The target is a DUF3303 domain-containing protein from Streptomycetaceae, a family whose name marks it as a domain of unknown function. The sequence used here may be one domain of it.

Target sequence: MRVLLTVQMDTEKANKAITGKTLAHTMKSVFERIKPEAAYFGTKDGMRTAYVVFELDEPSDIPTVAEPFFQDLGAKVTFMPVMNFDEVQAGLQKVGAS

The binder is an 84-residue minibinder built from helices.

Starting binder sequence: SNLSAREIAERFLEVGEEYGVPSLQDETVLENLAEAVEVIEEEPSDLSSRIGVHLIAMILFFIGVSEEEMELFNEVMERVKEEV

Folding the sequences together gives this model.
């Protein structure tokens, strides 16, 4: 299932214990698992936000992605099912439109 | 062609300077990025260069790219991604 992962830095820029080494270890491990098809960066609610699209195989994989962000980076994450254009069309065909 | 994580990081810094992204010229950001690259390259990886671009971009996002730089930073990432 294609999902949008939203990664939002907690408002605490003061957490300067985050280092390049910690980030690299955490991010490499996550990205080897999820192999994102897309990433974009912006702001939401006045905070820096990353938007990452990947294929989620099973709900039980969520902690393997989310816990590194919670524990190592103090980030807030959300997972939302999304569709590309072809998937929208396939869904509409199931409804009986053509 | 395939680029290493070090080569990708170097391209981010070069394109970031070209596009005028102040955080990508910041000495602290450069030091943290160099440390990150060393860790990434310590172990073999099956990551493609395109996934590698997203990885380096995410690291830079956490290290110190500011809110007002986000639009230019996405353009830098897309430019680097076109090169891999």
């Amino acid at each position: 299932m294609r999902v949008l992962l939203t990664v939002q830095m907690d408002t605490e820029k003061a957490n300067k214990a985050i280092t390049g080494k910690t980030l690299a270890h955490t991010m490499k491990s996550v990205f080897e698992r999820i192999k994102p098809e897309a990433a974009y960066f912006g702001t939401k609610d006045g905070m820096r936000t990353a938007y990452v699209v990947f294929e989620l195989d099973e709900p039980s994989d969520i902690p393997t992605v989310a816990e590194p962000f919670f524990q190592d980076l103090g980030a807030k994450v959300t997972f939302m099912p999304v569709m590309n254009f072809d998937e929208v069309q396939a869904g509409l065909q199931k409804v009986g439109a053509s | 062609s395939n680029l290493s994580a070090r080569e990708i990081a170097e391209r981010f810094l070069e394109v970031g300077e070209e596009y005028g992204v102040p955080s990508l010229q910041d000495e602290t950001v450069l030091e943290n990025l160099a440390e990150a690259v060393e860790v990434i390259e310590e172990e073999p990886s099956d990551l493609s260069s395109r996934i590698g671009v997203h990885l380096i971009a995410m690291i830079l996002f956490f290290i110190g790219v500011s809110e007002e730089e986000m639009e230019l930073f996405n353009e830098v990432m897309e430019r680097v991604k076109e090169e891999v």

Structures and outcomes alike are a prediction model's view of the interface; nothing here was measured in a laboratory.

In the starting model, three binder helices and the loops between them covered a patch made of the target's helices and strands. Binder helix 2 lay along the target's first helical stretch: N32 hydrogen-bonded to the backbone of G20, A36 also rested on G20, V39 met K21, A24 and H25, and I40 met A24. In the loop that follows, the backbone of E43 bonded to K28, S45 bonded to E32, and L47 covered part of E32. D46 sat near E32 as well, an unfavorable pairing of like charges.

Helix 3 supplied the greasy center. M58 lay against M27, F31 and A50, F61 against F41, R48, T49 and A50, and F62 reached V7, M9, L23, M27, F69 and L73. Helix 4 closed the far side, with M70, F73, N74 and M77 gathered around F41. N74 also bonded to that residue's backbone, and E78 bonded to Y40.

Each candidate below altered the working design, meaning the best design reached so far.

## P44A, in the loop after helix 2

The replacement put a small alanine where a proline had been. P44 had only grazed K28 and E32, at the edge of the interface.

The candidate scored about level with the working design, which stayed as it was. A44 had no lasting contact with the target. Nearby, E43 gained contacts with H25 and K28, while I40 lost its backbone bond to K28. The likely reason for so small an effect is that the proline had contributed little to begin with.

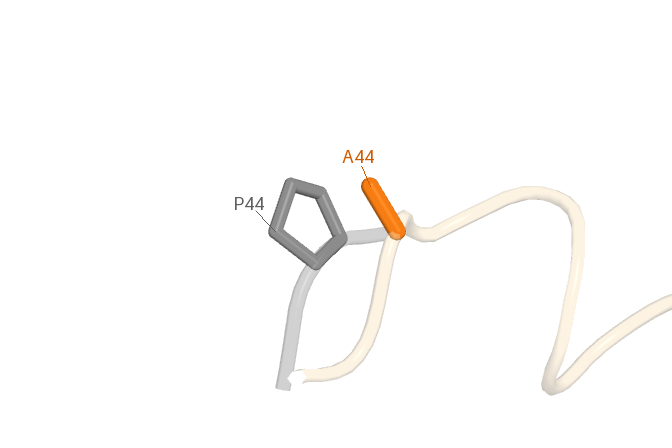
Close-up of P44A, with the old side chain gray, the new one orange and the target's residues blue wherever they are drawn; here none is close enough to appear. Dashes in these pictures mark polar contacts in a single prediction; the description keeps to bonds found in a majority of the models.

## M70I, on helix 4

M70 lay over F41, G42 and R48. The replacement exchanged its long, flexible side chain for isoleucine, which is shorter and branched but still hydrophobic.

This candidate was predicted to stabilize the complex, and it scored plainly above the working design. I70 kept F41 and G42 and gave up R48. F62, on helix 3, picked up A50 but lost F69 and L73. The contact changes do not explain the gain; they show only that the hydrophobic cover over F41 and G42 survived. I70 was carried forward into the working design.

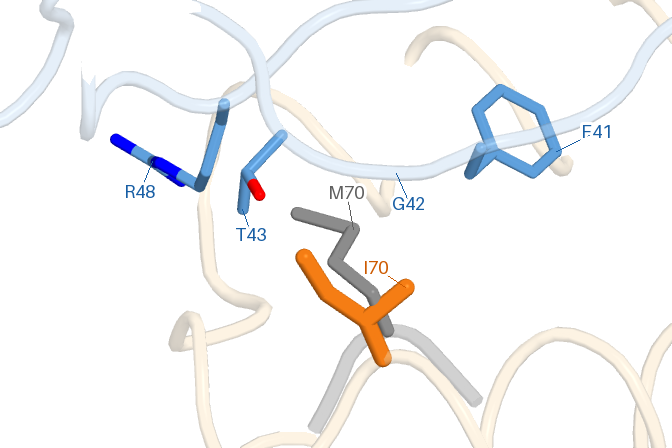
Close-up of M70I beside F41, G42, T43 and R48 of the target.

## E43F + L47V, in the loop after helix 2

E43 held K28 through its backbone, and L47 rested against E32. The candidate placed a large aromatic ring at 43 and trimmed 47 to a smaller hydrophobic residue.

Computed binding went down by a wide margin, and the working design was kept. F43 retained the backbone bond to K28, as a backbone contact can when the side chain changes. V47 now only brushed E32, and on helix 3 M58, I59 and F61 each lost a contact. Valine's smaller size may have left position 47 underfilled, but the two replacements cannot be separated here.

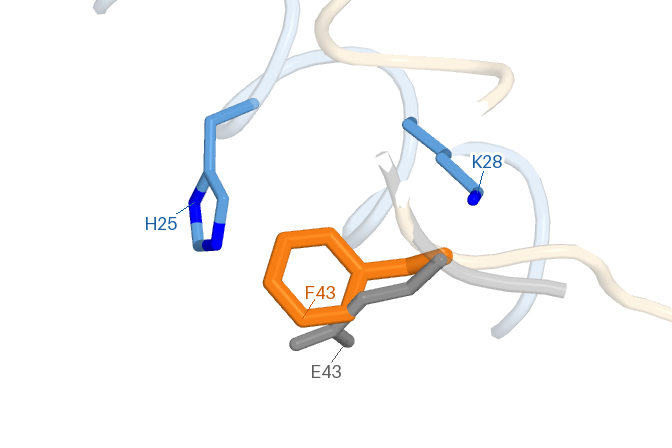
Close-up of E43F beside H25 and K28 of the target.

## E35V + A36G, on helix 2

E35 lay against K21, its negative charge near the lysine's positive one. Its neighbor A36 rested on G20. The replacements removed the charge at 35 and the small methyl group at 36.

The candidate scored far below the working design, which did not change. Neither new residue was placed against the target with any confidence. Losing a charge that suited K21 may have contributed, though the glycine came with it and the share of each is unknown.

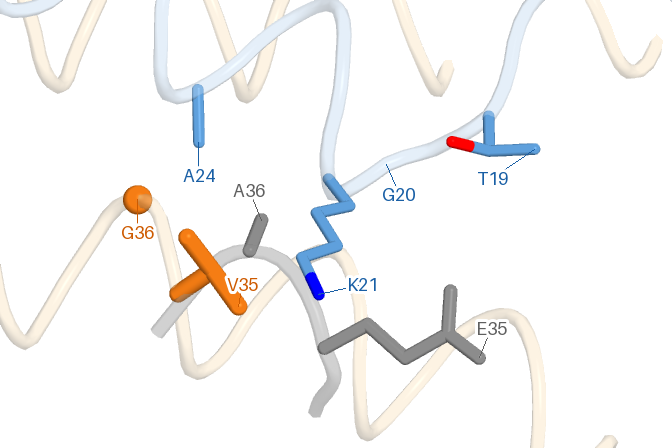
Close-up of E35V and A36G, laid onto the earlier design's pose, with T19, G20, K21 and A24 of the target.

## S45P + L47F, in the loop after helix 2

S45 hydrogen-bonded to E32, and L47 covered the same glutamate. The candidate gave up the polar serine for proline and enlarged the leucine to phenylalanine.

It scored plainly above the working design. P45 now touched K28 as well as E32, and F47 spread over F31, E32 and K35. Some contacts elsewhere were lost, including the backbone bond from I40 to K28. A larger aromatic surface beside F31 is a reasonable explanation, but the proline arrived at the same time and may share the credit. Both replacements joined I70 in the working design.

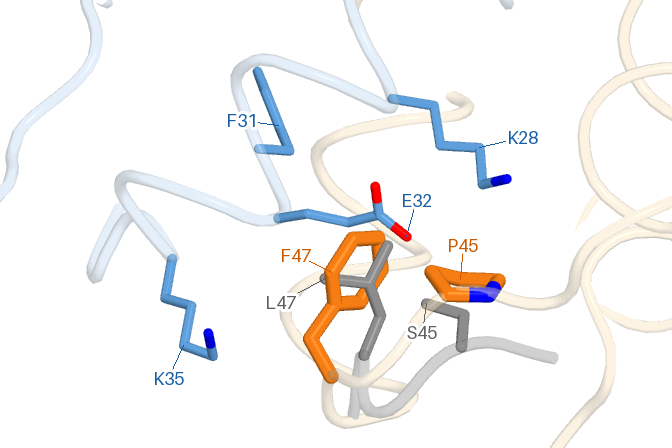
Close-up of L47F and S45P beside K28, F31, E32 and K35 of the target.

## N32D + I59V, on helices 2 and 3

The side chain of N32 bonded to the backbone of G20, and I59 sat against L23 and A24. One replacement turned a neutral amide into an acid; the other shortened a hydrophobic side chain.

The candidate was predicted to destabilize the complex and scored below the working design, which was retained. D32 still touched G20 but no longer formed the hydrogen bond. V59 made only slight contact with L23, A24 and M27, as might be expected of a smaller residue. Either loss could have mattered, and the pair does not show which did.

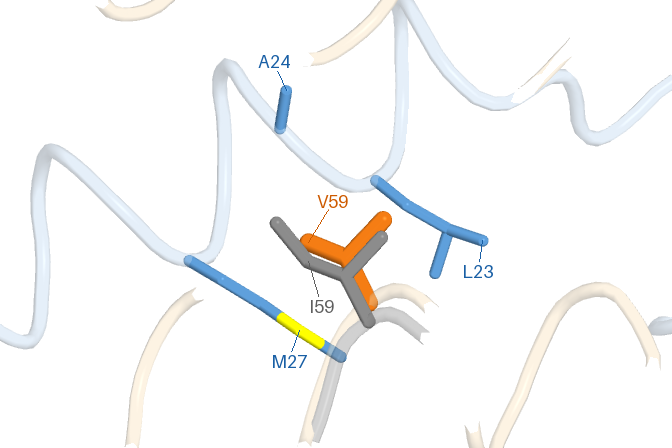
Close-up of I59V beside L23, A24 and M27 of the target.

## V39I + F61Y, on helices 2 and 3

V39 lay against K21, A24 and H25, while F61 lay against F41, R48 and T49. The replacements made 39 slightly larger and added a hydroxyl group to the ring at 61.

Computed binding went down, and neither replacement was kept. This happened even though I39 held all of valine's contacts and Y61 gained some: it touched G42, bonded to that residue's backbone, and bonded to R48 through its own backbone. Against that, I70 lost F41 and N74 lost Y40. The contacts do not settle the matter, but they do show that an added hydrogen bond need not improve a prediction.

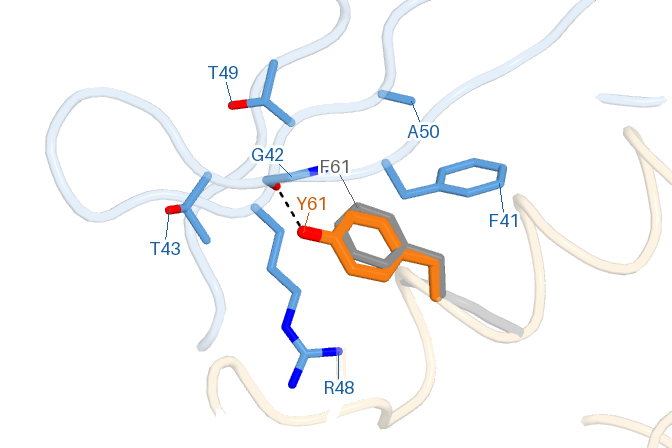
Close-up of F61Y beside F41, G42, T43, R48, T49 and A50 of the target.

## I40F, on helix 2

I40 rested on A24, one of the small residues along the target's helix. The replacement was a bulkier aromatic.

The candidate scored far below the working design, which carried on unaltered. F40 had no confident placement against the target. Size is the likeliest problem, since a phenylalanine needs more room than the isoleucine it replaced.

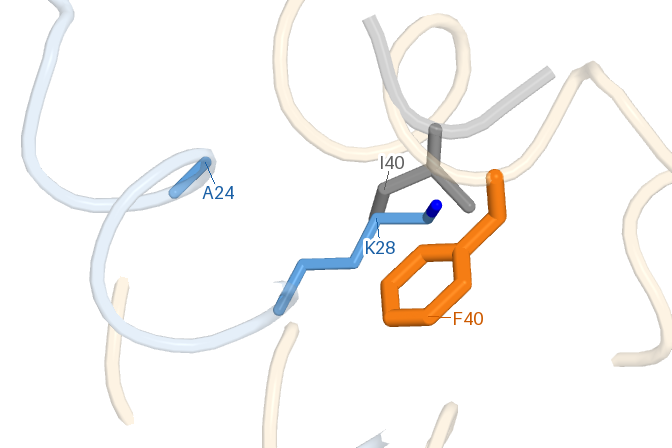
Close-up of I40F beside A24 and K28 of the target.

## E35S + E43F, on helix 2 and in the loop after it

In the working design E35 made slight contact with G20 and K21, and E43 bonded to K28 through its backbone. Both replacements removed a negative charge, leaving a small polar residue at 35 and an aromatic one at 43.

The candidate scored below the working design, which stood. Yet S35 settled against K21, F43 kept its backbone bond, and helix 3 gained several contacts; only N74's contact with Y40 disappeared. One possible reason is the loss of negative charge in a region where the target presents K21 and K28.

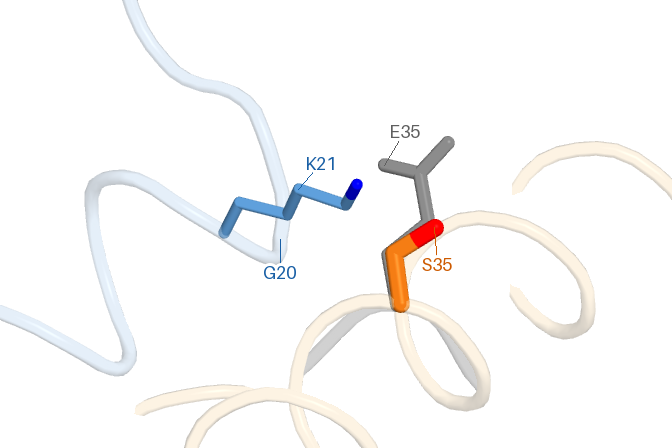
Close-up of E35S beside G20 and K21 of the target.

## F47D, in the loop after helix 2

F47 covered F31, E32 and K35. This single replacement put a short, negatively charged side chain in place of the ring.

Computed binding fell sharply, and F47 was kept. D47 barely reached K35, P45 lost K28, and I51 lost K35, although H54 gained F31 and P36. An acid cannot replace the hydrophobic surface of a phenylalanine, and E32 is a poor neighbor for another negative charge.

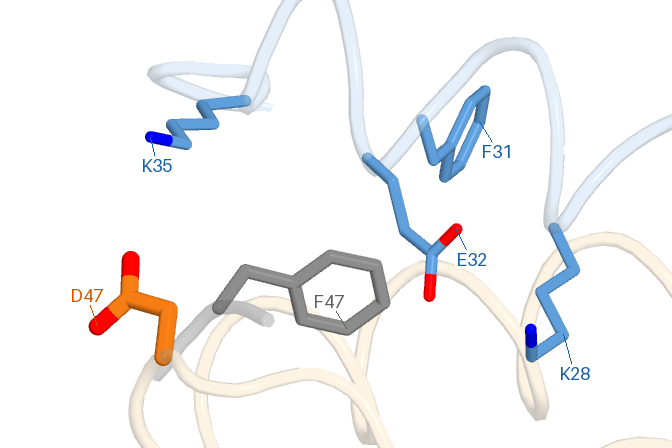
Close-up of F47D beside K28, F31, E32 and K35 of the target.

## F47K, in the loop after helix 2

The same phenylalanine, with the same three contacts, was exchanged for lysine. Its positive charge might be expected to suit E32, though not K35.

This candidate too scored far below the working design, and F47 remained. K47 settled against no target residue, and P45 again lost K28. Because acid and base both fared badly, the missing aromatic surface is a more likely cause than the sign of the charge.

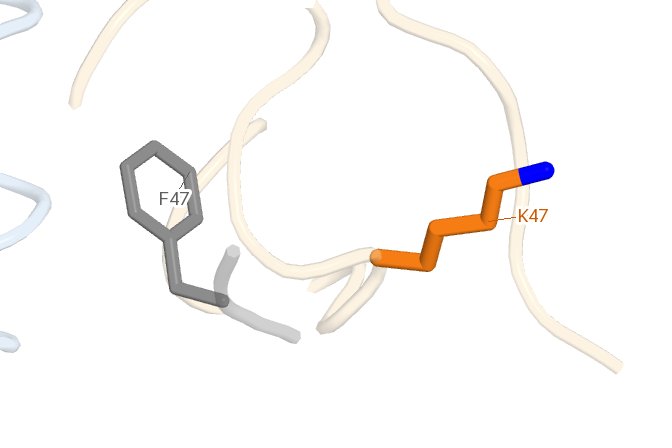
Close-up of F47K, with the old binder laid onto the new pose; no target residue is close enough to be drawn.

## D46F, in the loop after helix 2

D46 made only light contact with E32 and K35. The replacement exchanged a small acid for a large hydrophobic ring.

The candidate scored below the working design, and D46 was retained. F46 touched the same two residues just as lightly. I40, M58 and F61 each gained a contact, while N74 lost Y40. These changes do not account for the drop; they show only that the larger side chain found no better hold.

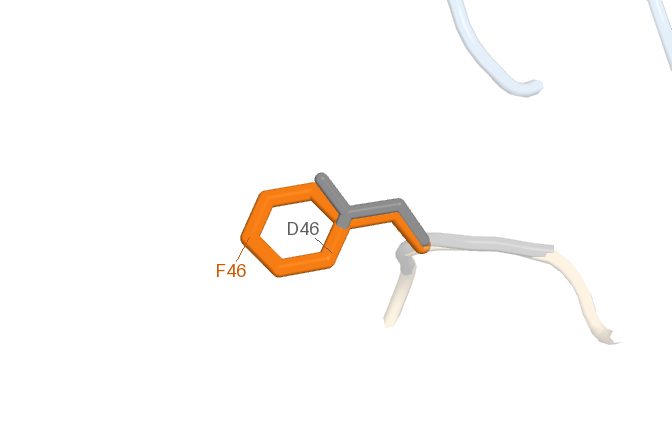
Close-up of D46F, where no target residue is close enough to be drawn.

## E35P + P45K, on helix 2 and in the loop after it

E35 lightly touched G20 and K21, and P45 sat against K28 and E32. The candidate moved a proline into the helix and put a long, positively charged side chain in the loop.

It was predicted to destabilize the complex, and the working design was left alone. P35 only skimmed K21, and K45 only skimmed K28 and E32. The backbone bond from E43 to K28 was lost, and F47 shifted from F31 toward K28. Lysine's charge is unwelcome near K28 but favorable near E32, so charge alone gives no clear reason, and the replacement at 35 clouds it further.

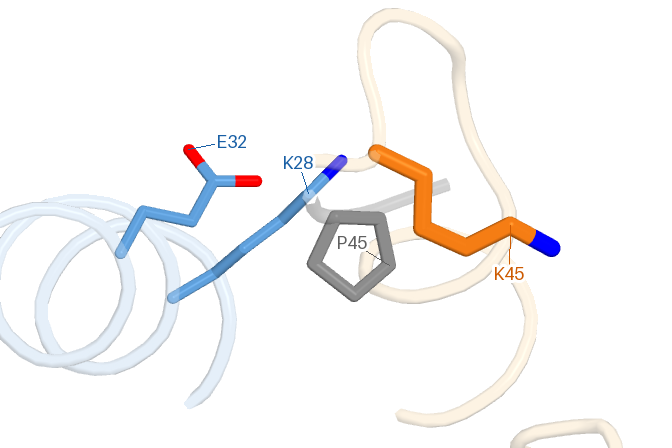
Close-up of P45K beside K28 and E32 of the target.

## V39S + S66K, on helix 2 and in the loop before helix 4

V39 lay against K21, A24 and H25, while S66 had no lasting contact with the target. The replacements made 39 smaller and polar and gave 66 a positive charge.

The candidate scored about the same as the working design, which was not updated. S39 merely grazed its three former partners, and K66, like S66, touched nothing consistently. The lost hydrophobic contact at 39 may matter little, or the change at 66 may have offset it.

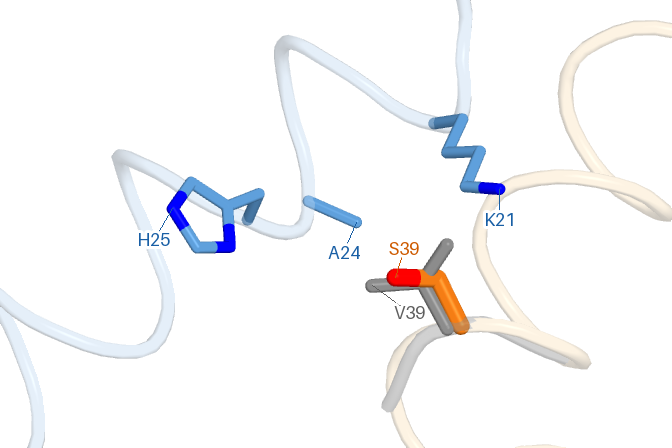
Close-up of V39S beside K21, A24 and H25 of the target.

## I59A + F61T, on helix 3

I59 covered L23 and A24, and F61 covered F41, R48 and T49. Both hydrophobic side chains were cut back, one to a methyl group and the other to a small polar residue.

Computed binding went down steeply, and both original residues stayed. Neither new side chain was placed with confidence. The loss of so much hydrophobic surface is the probable reason, although the contribution of each position remains open.

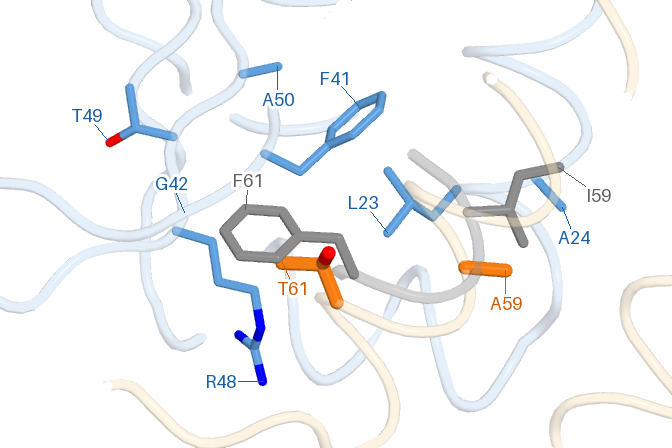
Close-up of F61T and I59A beside L23, A24, F41, G42, R48, T49 and A50 of the target.

## F61L, on helix 3

Here F61, with the same contacts to F41, R48 and T49, was replaced alone. Leucine is hydrophobic too, but it has no ring.

The candidate scored far below the working design, and the phenylalanine was kept. L61 still touched F41 and R48, reached A50, and bonded to R48 through its backbone, while T49 was lost. Since most contacts survived, the absent aromatic ring is the likeliest reason for the drop.

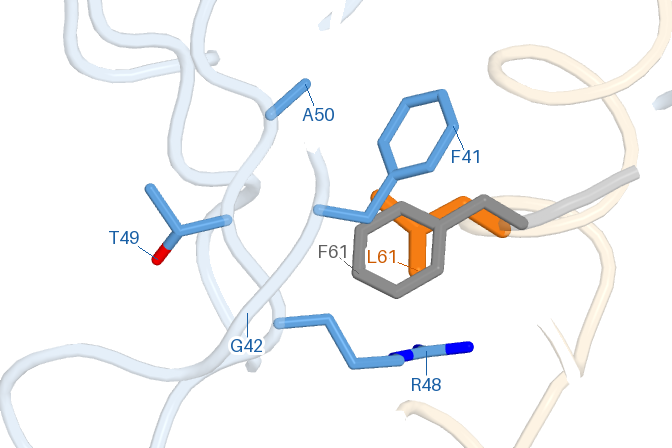
Close-up of F61L beside F41, G42, R48, T49 and A50 of the target.

## M58E, on helix 3

M58 sat deep in the interface, touching V7, M27, F31, F41, A50 and F69. The replacement brought a negative charge into that hydrophobic setting.

The candidate scored far below the working design, which kept its methionine. E58 had no confident placement. A charged group has little to gain among such neighbors, which probably explains the result.

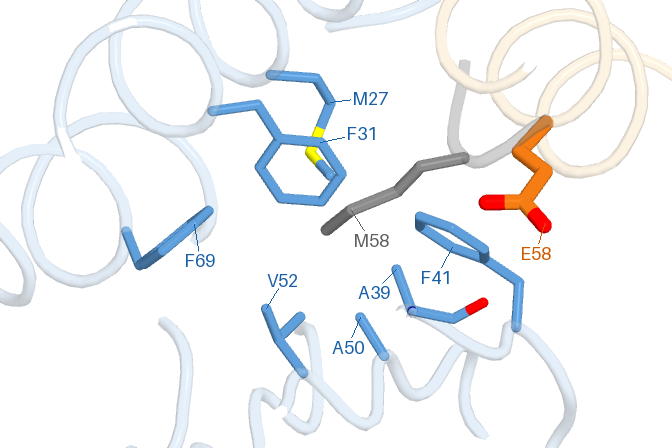
Close-up of M58E beside M27, F31, A39, F41, A50, V52 and F69 of the target.

## M58N, on helix 3

The same methionine, with the same six neighbors, was exchanged for asparagine, which is shorter and polar but uncharged.

Again the candidate scored far below the working design, and M58 stayed. N58 held on to M27, F31 and F41 but lost V7, A50 and F69, and V65 lost its backbone bond to R48. Removing the charge was therefore not enough; a small polar side chain also seems poorly suited to this spot.

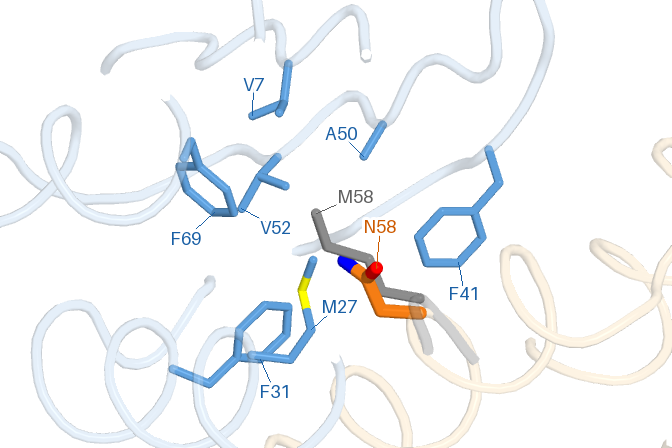
Close-up of M58N beside V7, M27, F31, F41, A50, V52 and F69 of the target.

## The best design

The best design overall was the working design as it stood after S45P + L47F. It differs from the start by S45P, L47F and M70I, and its predicted score is far above the starting design's.

Best binder sequence: SNLSAREIAERFLEVGEEYGVPSLQDETVLENLAEAVEVIEEEPPDFSSRIGVHLIAMILFFIGVSEEEIELFNEVMERVKEEV

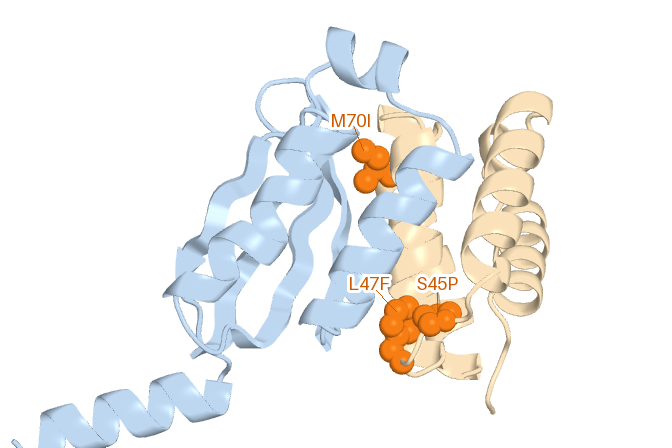
The whole final complex, with the target pale blue, the binder pale orange and the side chains that differ from the start shown as orange spheres.

## What this target wants from a binder

The predictions favor a hydrophobic center on helix 3. Position 58 wants a long, uncharged, hydrophobic side chain such as methionine among V7, M27, F31, F41, A50 and F69; both glutamate and asparagine were costly. Position 61 wants phenylalanine against F41, R48 and T49. Leucine alone was much worse, and tyrosine and threonine also fared badly, though each came with a second change. Isoleucine at 59 looks worth keeping beside L23 and A24, but its smaller substitutes were tried only in pairs.

In the loop after helix 2, the predictions favor phenylalanine at 47, over F31, E32 and K35. Neither charge was tolerated there. Proline at 45 accompanied the improvement, but its own share is unproven. D46 is better left than exchanged for a large ring.

On helix 2, position 40 should stay moderate in size next to A24. Position 39 seems more forgiving. Keeping glutamate at 35 and 43, near K21 and K28, is a sensible default, as every candidate that changed either one scored lower, but always alongside another change. The same doubt applies to N32 and A36 near G20.

On helix 4, isoleucine at 70 is favored over methionine against F41 and G42. F62, F73, N74 and M77 also hold the modelled interface together, but they were never varied, so their importance is inferred from contacts alone.

What to avoid, on these predictions, is charge or small polar groups in the hydrophobic center, extra bulk beside A24, and the assumption that more contacts mean a better design.